# Shaping a nanobody against the ribonuclease VapC

The target was a VapC ribonuclease from Streptosporangiaceae. The site was a mostly helical surface with an adjoining loop, and the binder was a 126-residue nanobody with three binding loops, CDR1, CDR2 and CDR3.

Target sequence: MIVIDAGALVKVLVEKGPSADAVRKRLVGESLTAPAHIDVEVLSVLRGLVLSGKLAADQAEAGLGLLEIMPLQRVPLPVYLRRGWQLRGNYSAYDALYLAVAETLSCPLVTSDARISRGNGARCEIEVFA

Starting nanobody: EVQLQASGGGLVQAGGSLRLSCAASGRTSSILAMAWFRQAPGKEREFVTAIIPDIGMTSYTDSVKGRFTISRDNAKNTVYLEMNSLKPEDTAVYYCATIFYPKGKLLSDPEGYDYWGQGTQVTVSS

Predicted complex (target, then binder):
């Protein structure tokens, strides 16, 4: 079991190359969990990539199709808000909820953002794929 | 415009093995996922396993985990189901299916699938 954040998931859905392939390989045989806001974050990242010309619209649409069908357990946010608040000094609210879920499930967080691994106060393993 | 040909079924003793294949032809480049379902007499069609090749994910129903393996030959658009440690309760017609157009359904939901093969019979005797 792993918790995956939006940045790492976008790599899986739309990117090609060794970095994205490393994340795909890491997901083999794993069940995936995320806080329920992950879908909006992925949508927002894909929108930004298309508007900036870094991703074709049909590639973003294919990525959203994969997100719709892939097995991903989405957890409700309210249970994690108190722990997210405790982490506020070192992490954004968005990142803190990924950490809170990973801590509660006693599993690693898979992320594409190395800054999360440099923060203080998280009680979960953090695996960075840059 | 995709045709699916399932094959490899047969009669086998409990504890035995079979390999099913599902060959896809036609417009195969747009397939998002390929899956196996099964239907025993008098029962509803049930999900067995699926593969999402572009992201390298596989999914299995609990009763087949560790016994069944789905794989894909990317060069030939063929999906395989390796079935080991077969049990009499695995007796069913096995259908392969594909997703082209996402419909907001789980991989385990047959209503999410666009094209279906004709099925192949698997019979496991005790």

Residues are numbered sequentially along each chain, without an antibody numbering scheme. Every structure and effect on binding here was computed, not measured. Each mutant was built on the current lead, the best design up to that point.

## Around target R24 and E68

The first mutant was L32Y+A33L+D54W+L107V. Binder L32 had grazed target L66 and I69, A33 had grazed I69, D54 had made a backbone hydrogen bond to R24, and L107 had rested on I69 and P71. The mutations made predicted binding far weaker. No reliable pose emerged, so the blame could not be assigned, although three larger side chains may have crowded the interface.

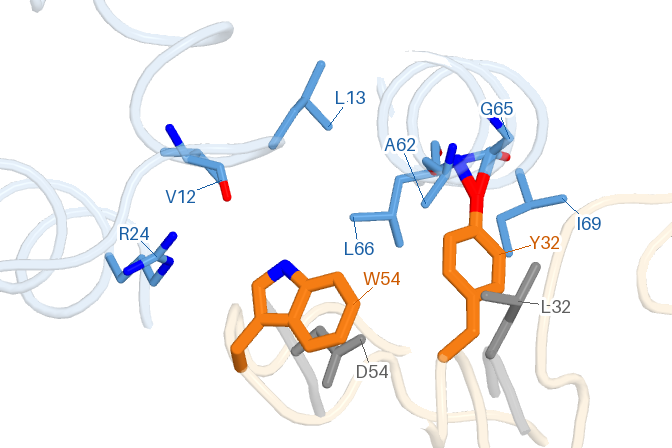
L32Y and D54W near target R24, L66 and I69, with old side chains in gray, new ones in orange and target residues in blue. The close-ups each come from a single predicted structure, whose polar contacts are dashed; the description keeps to bonds found in a majority of the models.

Next came D54Q alone, at the residue bonded to target R24. In the model it appeared to enhance binding, and it became the current lead. Q54 kept that bond, added hydrogen bonds to the backbone of target V12 and L13, and lay against L13 and L66. Binder L32 also settled onto target L66. Glutamine is longer than aspartate, uncharged and able to donate hydrogen bonds, which probably suited this greasy patch with accessible backbone.

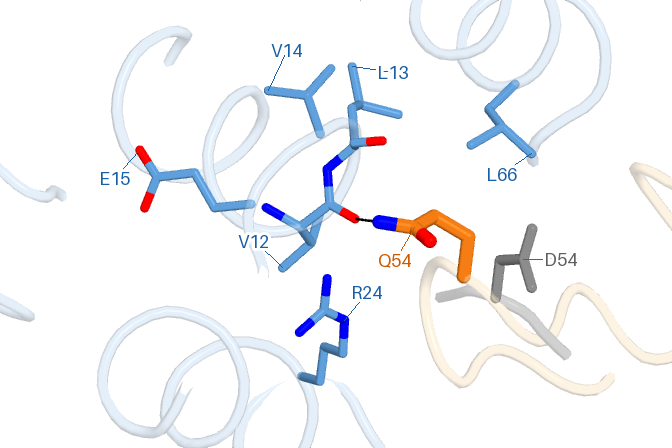
D54Q beside target V12, L13, R24 and L66.

G104L replaced a CDR3 glycine that made a backbone hydrogen bond to target E68. Predicted affinity turned out about the same, and the glycine stayed. The leucine leaned on E68 but lacked the hydrogen bond, suggesting a roughly even trade.

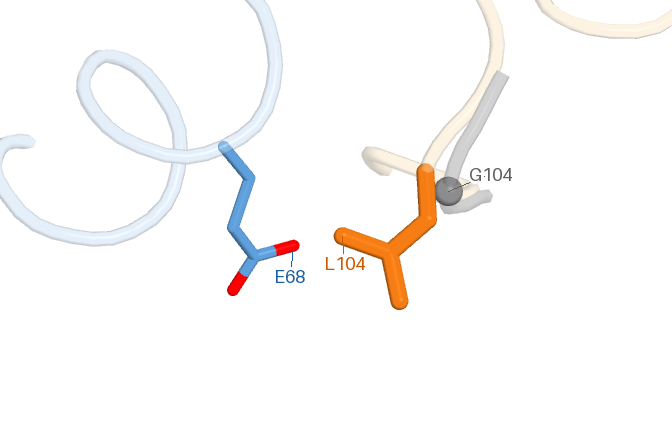
G104L next to target E68.

## The patch from target L66 to P71

I52L+M57I changed two CDR2 residues. Binder I52 had sat on target I69 and M70, and M57 on target L32, M70 and P71. The pair made for a better predicted binder and was carried forward. L52 reached target L66 as well as I69 and M70, while I57 kept only P71. Binder Q54 lost its hydrogen bonds to target V12 and L13, along with its packing on L13. Leucine's different branching may have fitted well enough to outweigh those losses, but neither mutation was tested alone.

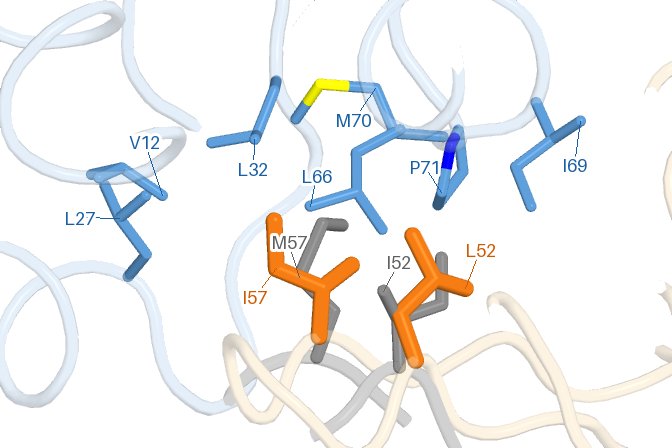
I52L and M57I among target L32, L66, I69, M70 and P71.

In L52A+K103N, the binder gave up the leucine spanning target L66, I69 and M70 and a lysine that brushed E68. This mutant's modeled binding fell far short of the current lead's, with no dependable pose. Alanine plausibly left a gap over the hydrophobic patch, though K103N may have contributed.

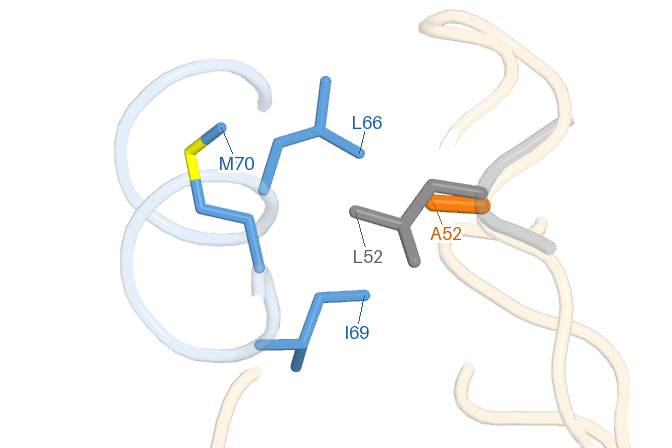
L52A facing target L66, I69 and M70.

A33Q+I55V+S59D+G104V involved all three loops. Binder A33 and S59 had lightly touched target I69 and P71, respectively, I55 had nestled against V12, L13 and L66, and G104 had bonded to E68. Together the mutations made computed binding much weaker. The nanobody could not be placed with confidence, leaving the cause unresolved.

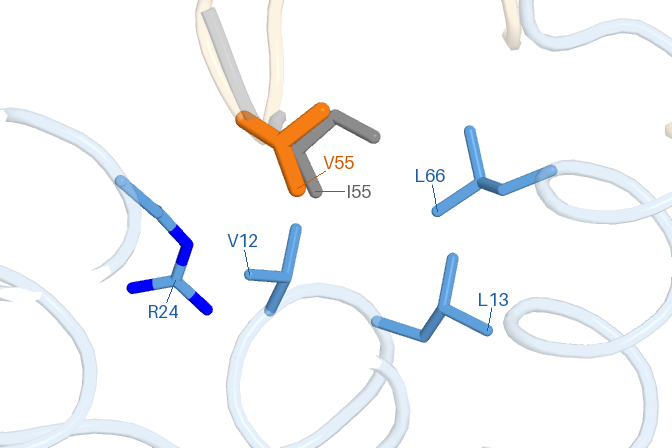
I55V, laid onto the earlier design's pose, with target V12, L13, R24 and L66.

The model next assessed L32M+L52R. Binder L32 had lain along target G65, L66 and I69, near L52 on L66, I69 and M70. The pair appeared to impair predicted binding severely, and gave no trustworthy pose. Arginine was the likelier cause, since burying a charge among hydrophobic side chains is costly, whereas methionine resembles leucine.

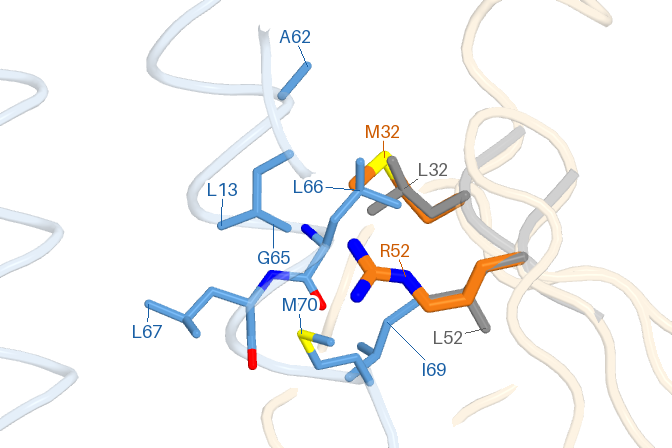
L32M and L52R, overlaid on the earlier pose, near target G65, L66, I69 and M70.

L32Y+L52P+I55V+P102L altered the same two leucines, along with binder I55 on target V12, L13 and L66 and binder P102 on target G65, E68 and I69. Predicted affinity came out far lower. There was no firm pose to explain it, but proline removes a backbone hydrogen bond donor and could have distorted CDR2.

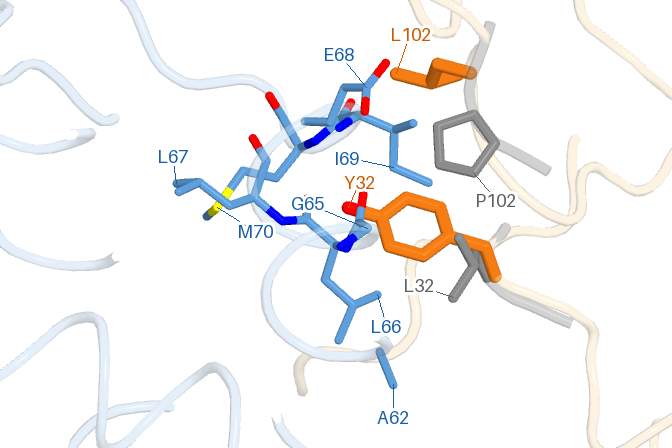
L32Y and P102L, placed on the earlier pose, beside target G65, L66, E68 and I69.

## CDR1 and the helix at target A62

L32M+F100V+L106G+P110E combined a mutation at binder L32, which covered target G65, L66 and I69, with three at CDR3 positions that had no lasting target contact. It made for a better binder in the prediction and became the current lead. M32 packed against target A62, G65 and L66, exchanging I69 for A62, while the new CDR3 residues still made no steady contact. Flexible methionine may have followed the helix more closely, where small alanine and glycine leave room. The other mutations could also have helped by reshaping CDR3.

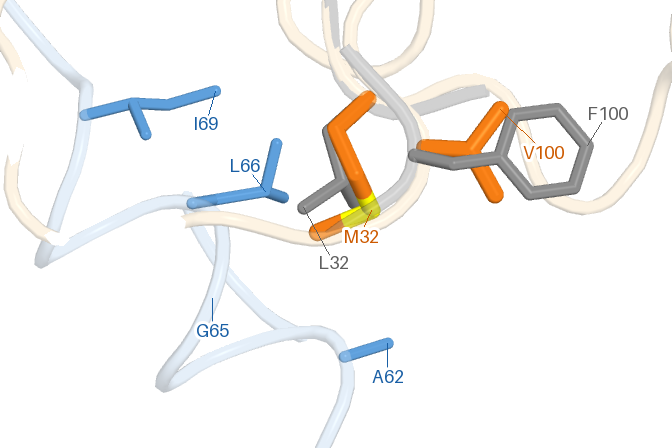
L32M and F100V with target A62, G65, L66 and I69.

M32F+L52Y put aromatic rings in place of binder M32, on target A62, G65 and L66, and binder L52, on target L66, I69 and M70. The mutant's predicted binding badly underperformed the current lead's. No convincing pose was found, perhaps because rigid rings were too bulky for this stretch of helix.

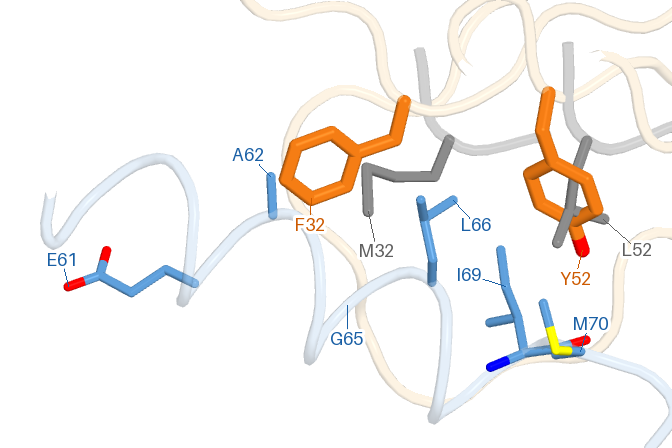
M32F and L52Y against target A62, G65, L66, I69 and M70.

M32E+I57M replaced that same binder methionine with an acid and restored the original residue at position 57, where isoleucine had touched target P71. This made modeled binding far weaker. E32 only skimmed target A62, L66 and I69, and binder L52 lost L66. Binder M57 regained target L32 and M70, and I55 picked up R24. Since earlier leads had tolerated M57, a charge beside the hydrophobic helix face seemed the more likely problem.

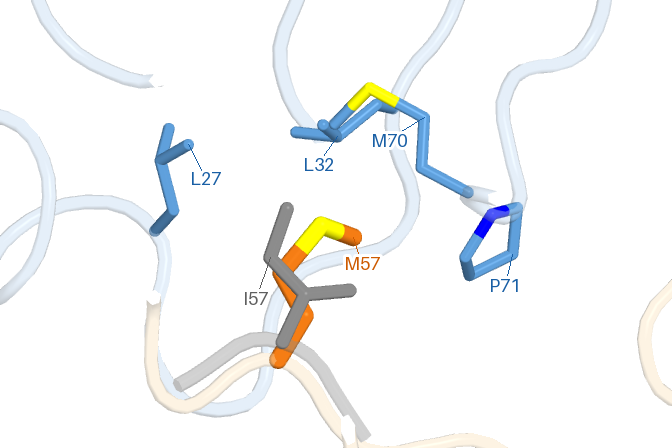
I57M near target L27, L32, M70 and P71.

## CDR3 at target I69, CDR2 at target V12

I99T+P102Y changed binder I99, which rested on target I69, and P102, which rested on G65 and I69. As modeled, it appeared to impair binding greatly. T99 kept only a faint touch on I69, and Y102 lay on target E68 and I69. Elsewhere, binder M32 lost target A62, L52 lost L66, and G104 lost its bond to E68. Such scattered losses suggested that the whole nanobody had shifted.

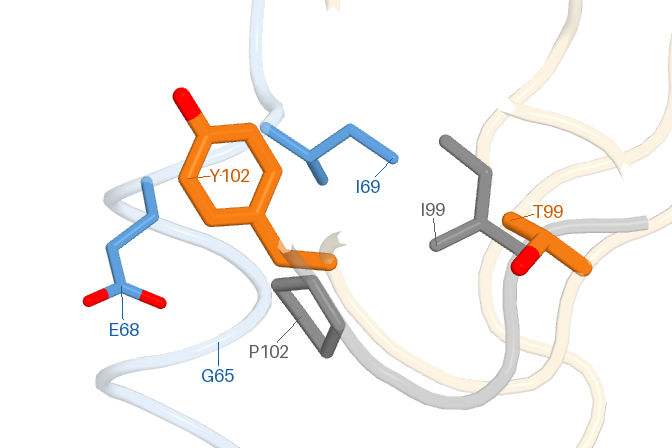
P102Y and I99T beside target G65, E68 and I69.

M32S+A33R+L52W+I55R changed binder M32 and L52 on the helix around target L66, A33 at the edge of I69, and I55 on V12 and L66. Computed affinity turned out far lower, and no credible pose remained. New charges, a bulky ring and a small polar residue were all plausible mismatches for this nonpolar surface.

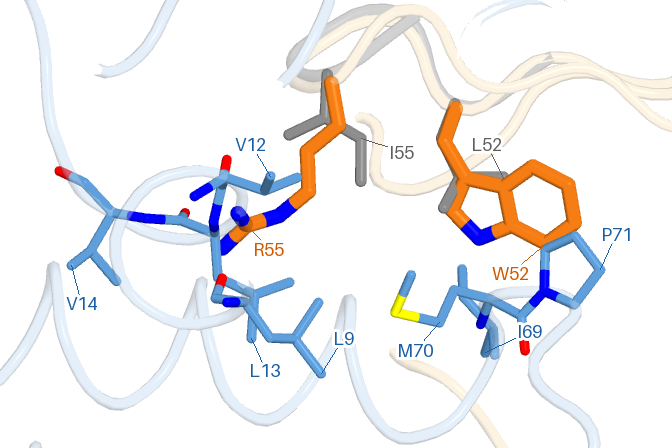
I55R and L52W, superimposed on the earlier pose, with target V12, L13, I69 and M70.

I55F+G104R enlarged the binder isoleucine on target V12 and L66 and the glycine bonded to target E68. It made for a much worse predicted binder. F55 held both contacts and added target R24, but R104 lost the hydrogen bond and hardly met E68. Binder M32 also came off target A62, and L52 off L66 and I69. The added bulk may have levered the central residues away.

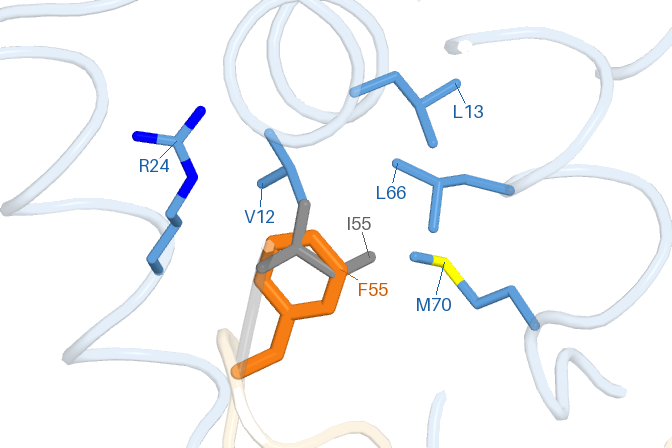
I55F among target V12, L13, R24 and L66.

K105R+L107F changed binder K105, which grazed target I69, and L107, which bridged I69 and P71. This mutant's computed binding trailed far behind the current lead's. R105 only brushed target E68 and I69, while F107 sat on M70 and P71. Losing the leucine's fit against I69 may have mattered, although these modest shifts did not fully explain so large a drop.

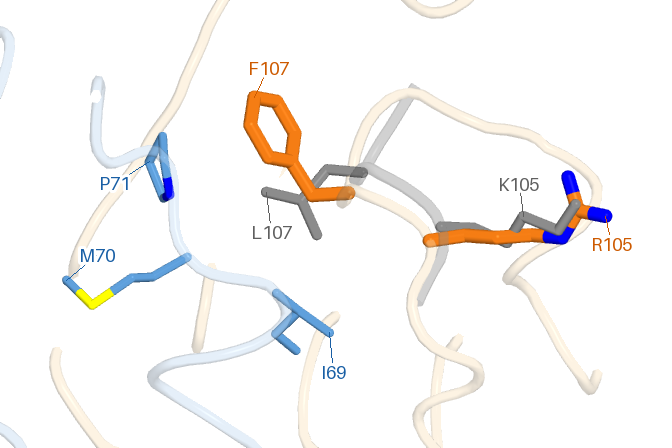
L107F and K105R near target I69, M70 and P71.

I55T changed only the binder isoleucine lying against target V12 and L66. It made predicted binding far weaker. T55 kept V12 but no longer reached L66. Threonine branches like isoleucine but is shorter and carries a hydroxyl, so this position probably needed both reach and a nonpolar surface.

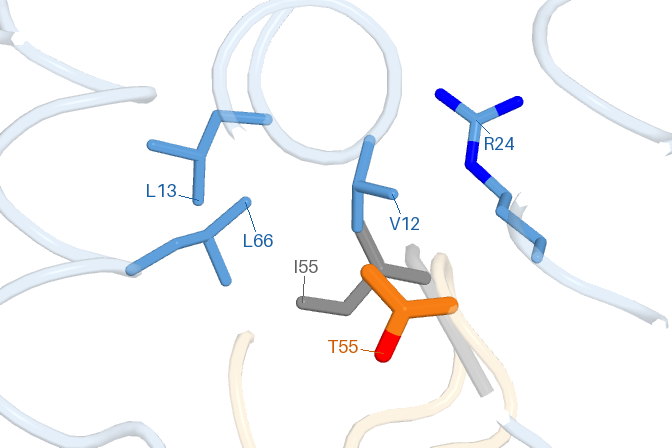
I55T beside target V12, L13, R24 and L66.

## The interface as a whole

The best design carried L32M+I52L+D54Q+M57I+F100V+L106G+P110E. It was predicted to bind far better than the starting nanobody, and its interface was modeled with confidence.

Final nanobody: EVQLQASGGGLVQAGGSLRLSCAASGRTSSIMAMAWFRQAPGKEREFVTAILPQIGITSYTDSVKGRFTISRDNAKNTVYLEMNSLKPEDTAVYYCATIVYPKGKGLSDEEGYDYWGQGTQVTVSS

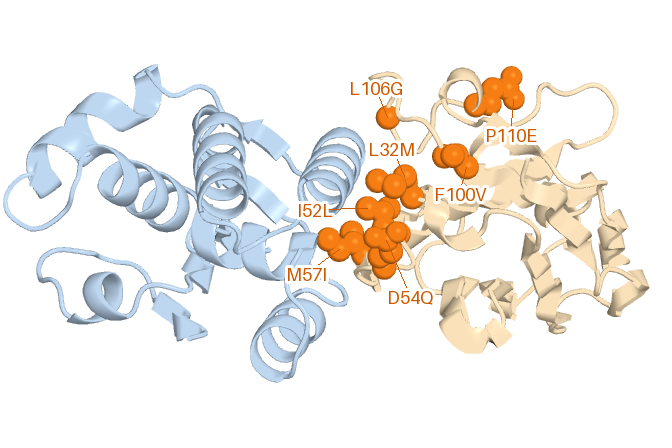
The final complex, with the target in pale blue, the binder in pale orange and side chains that differ from the start as orange spheres.

The predictions favored medium-sized, nonaromatic hydrophobic side chains around target L66 and I69. Binder M32 covered target A62, G65 and L66, L52 spanned L66, I69 and M70, I55 joined V12 to L66, and I57 met P71. From CDR3, I99, P102 and L107 gathered around target I69, while G104 supplied a backbone hydrogen bond to E68. Glutamine was preferred to aspartate at binder position 54, although its early hydrogen bonds did not persist.

The clearest thing to avoid was a shorter, polar residue at binder position 55. The predictions also went against mutants with charges or aromatic rings at positions 32, 52 and 55, alanine or proline at 52, or larger residues at 102 and 107, though these always came with other mutations. On this target, the models favored a close hydrophobic fit along the helix over added bulk.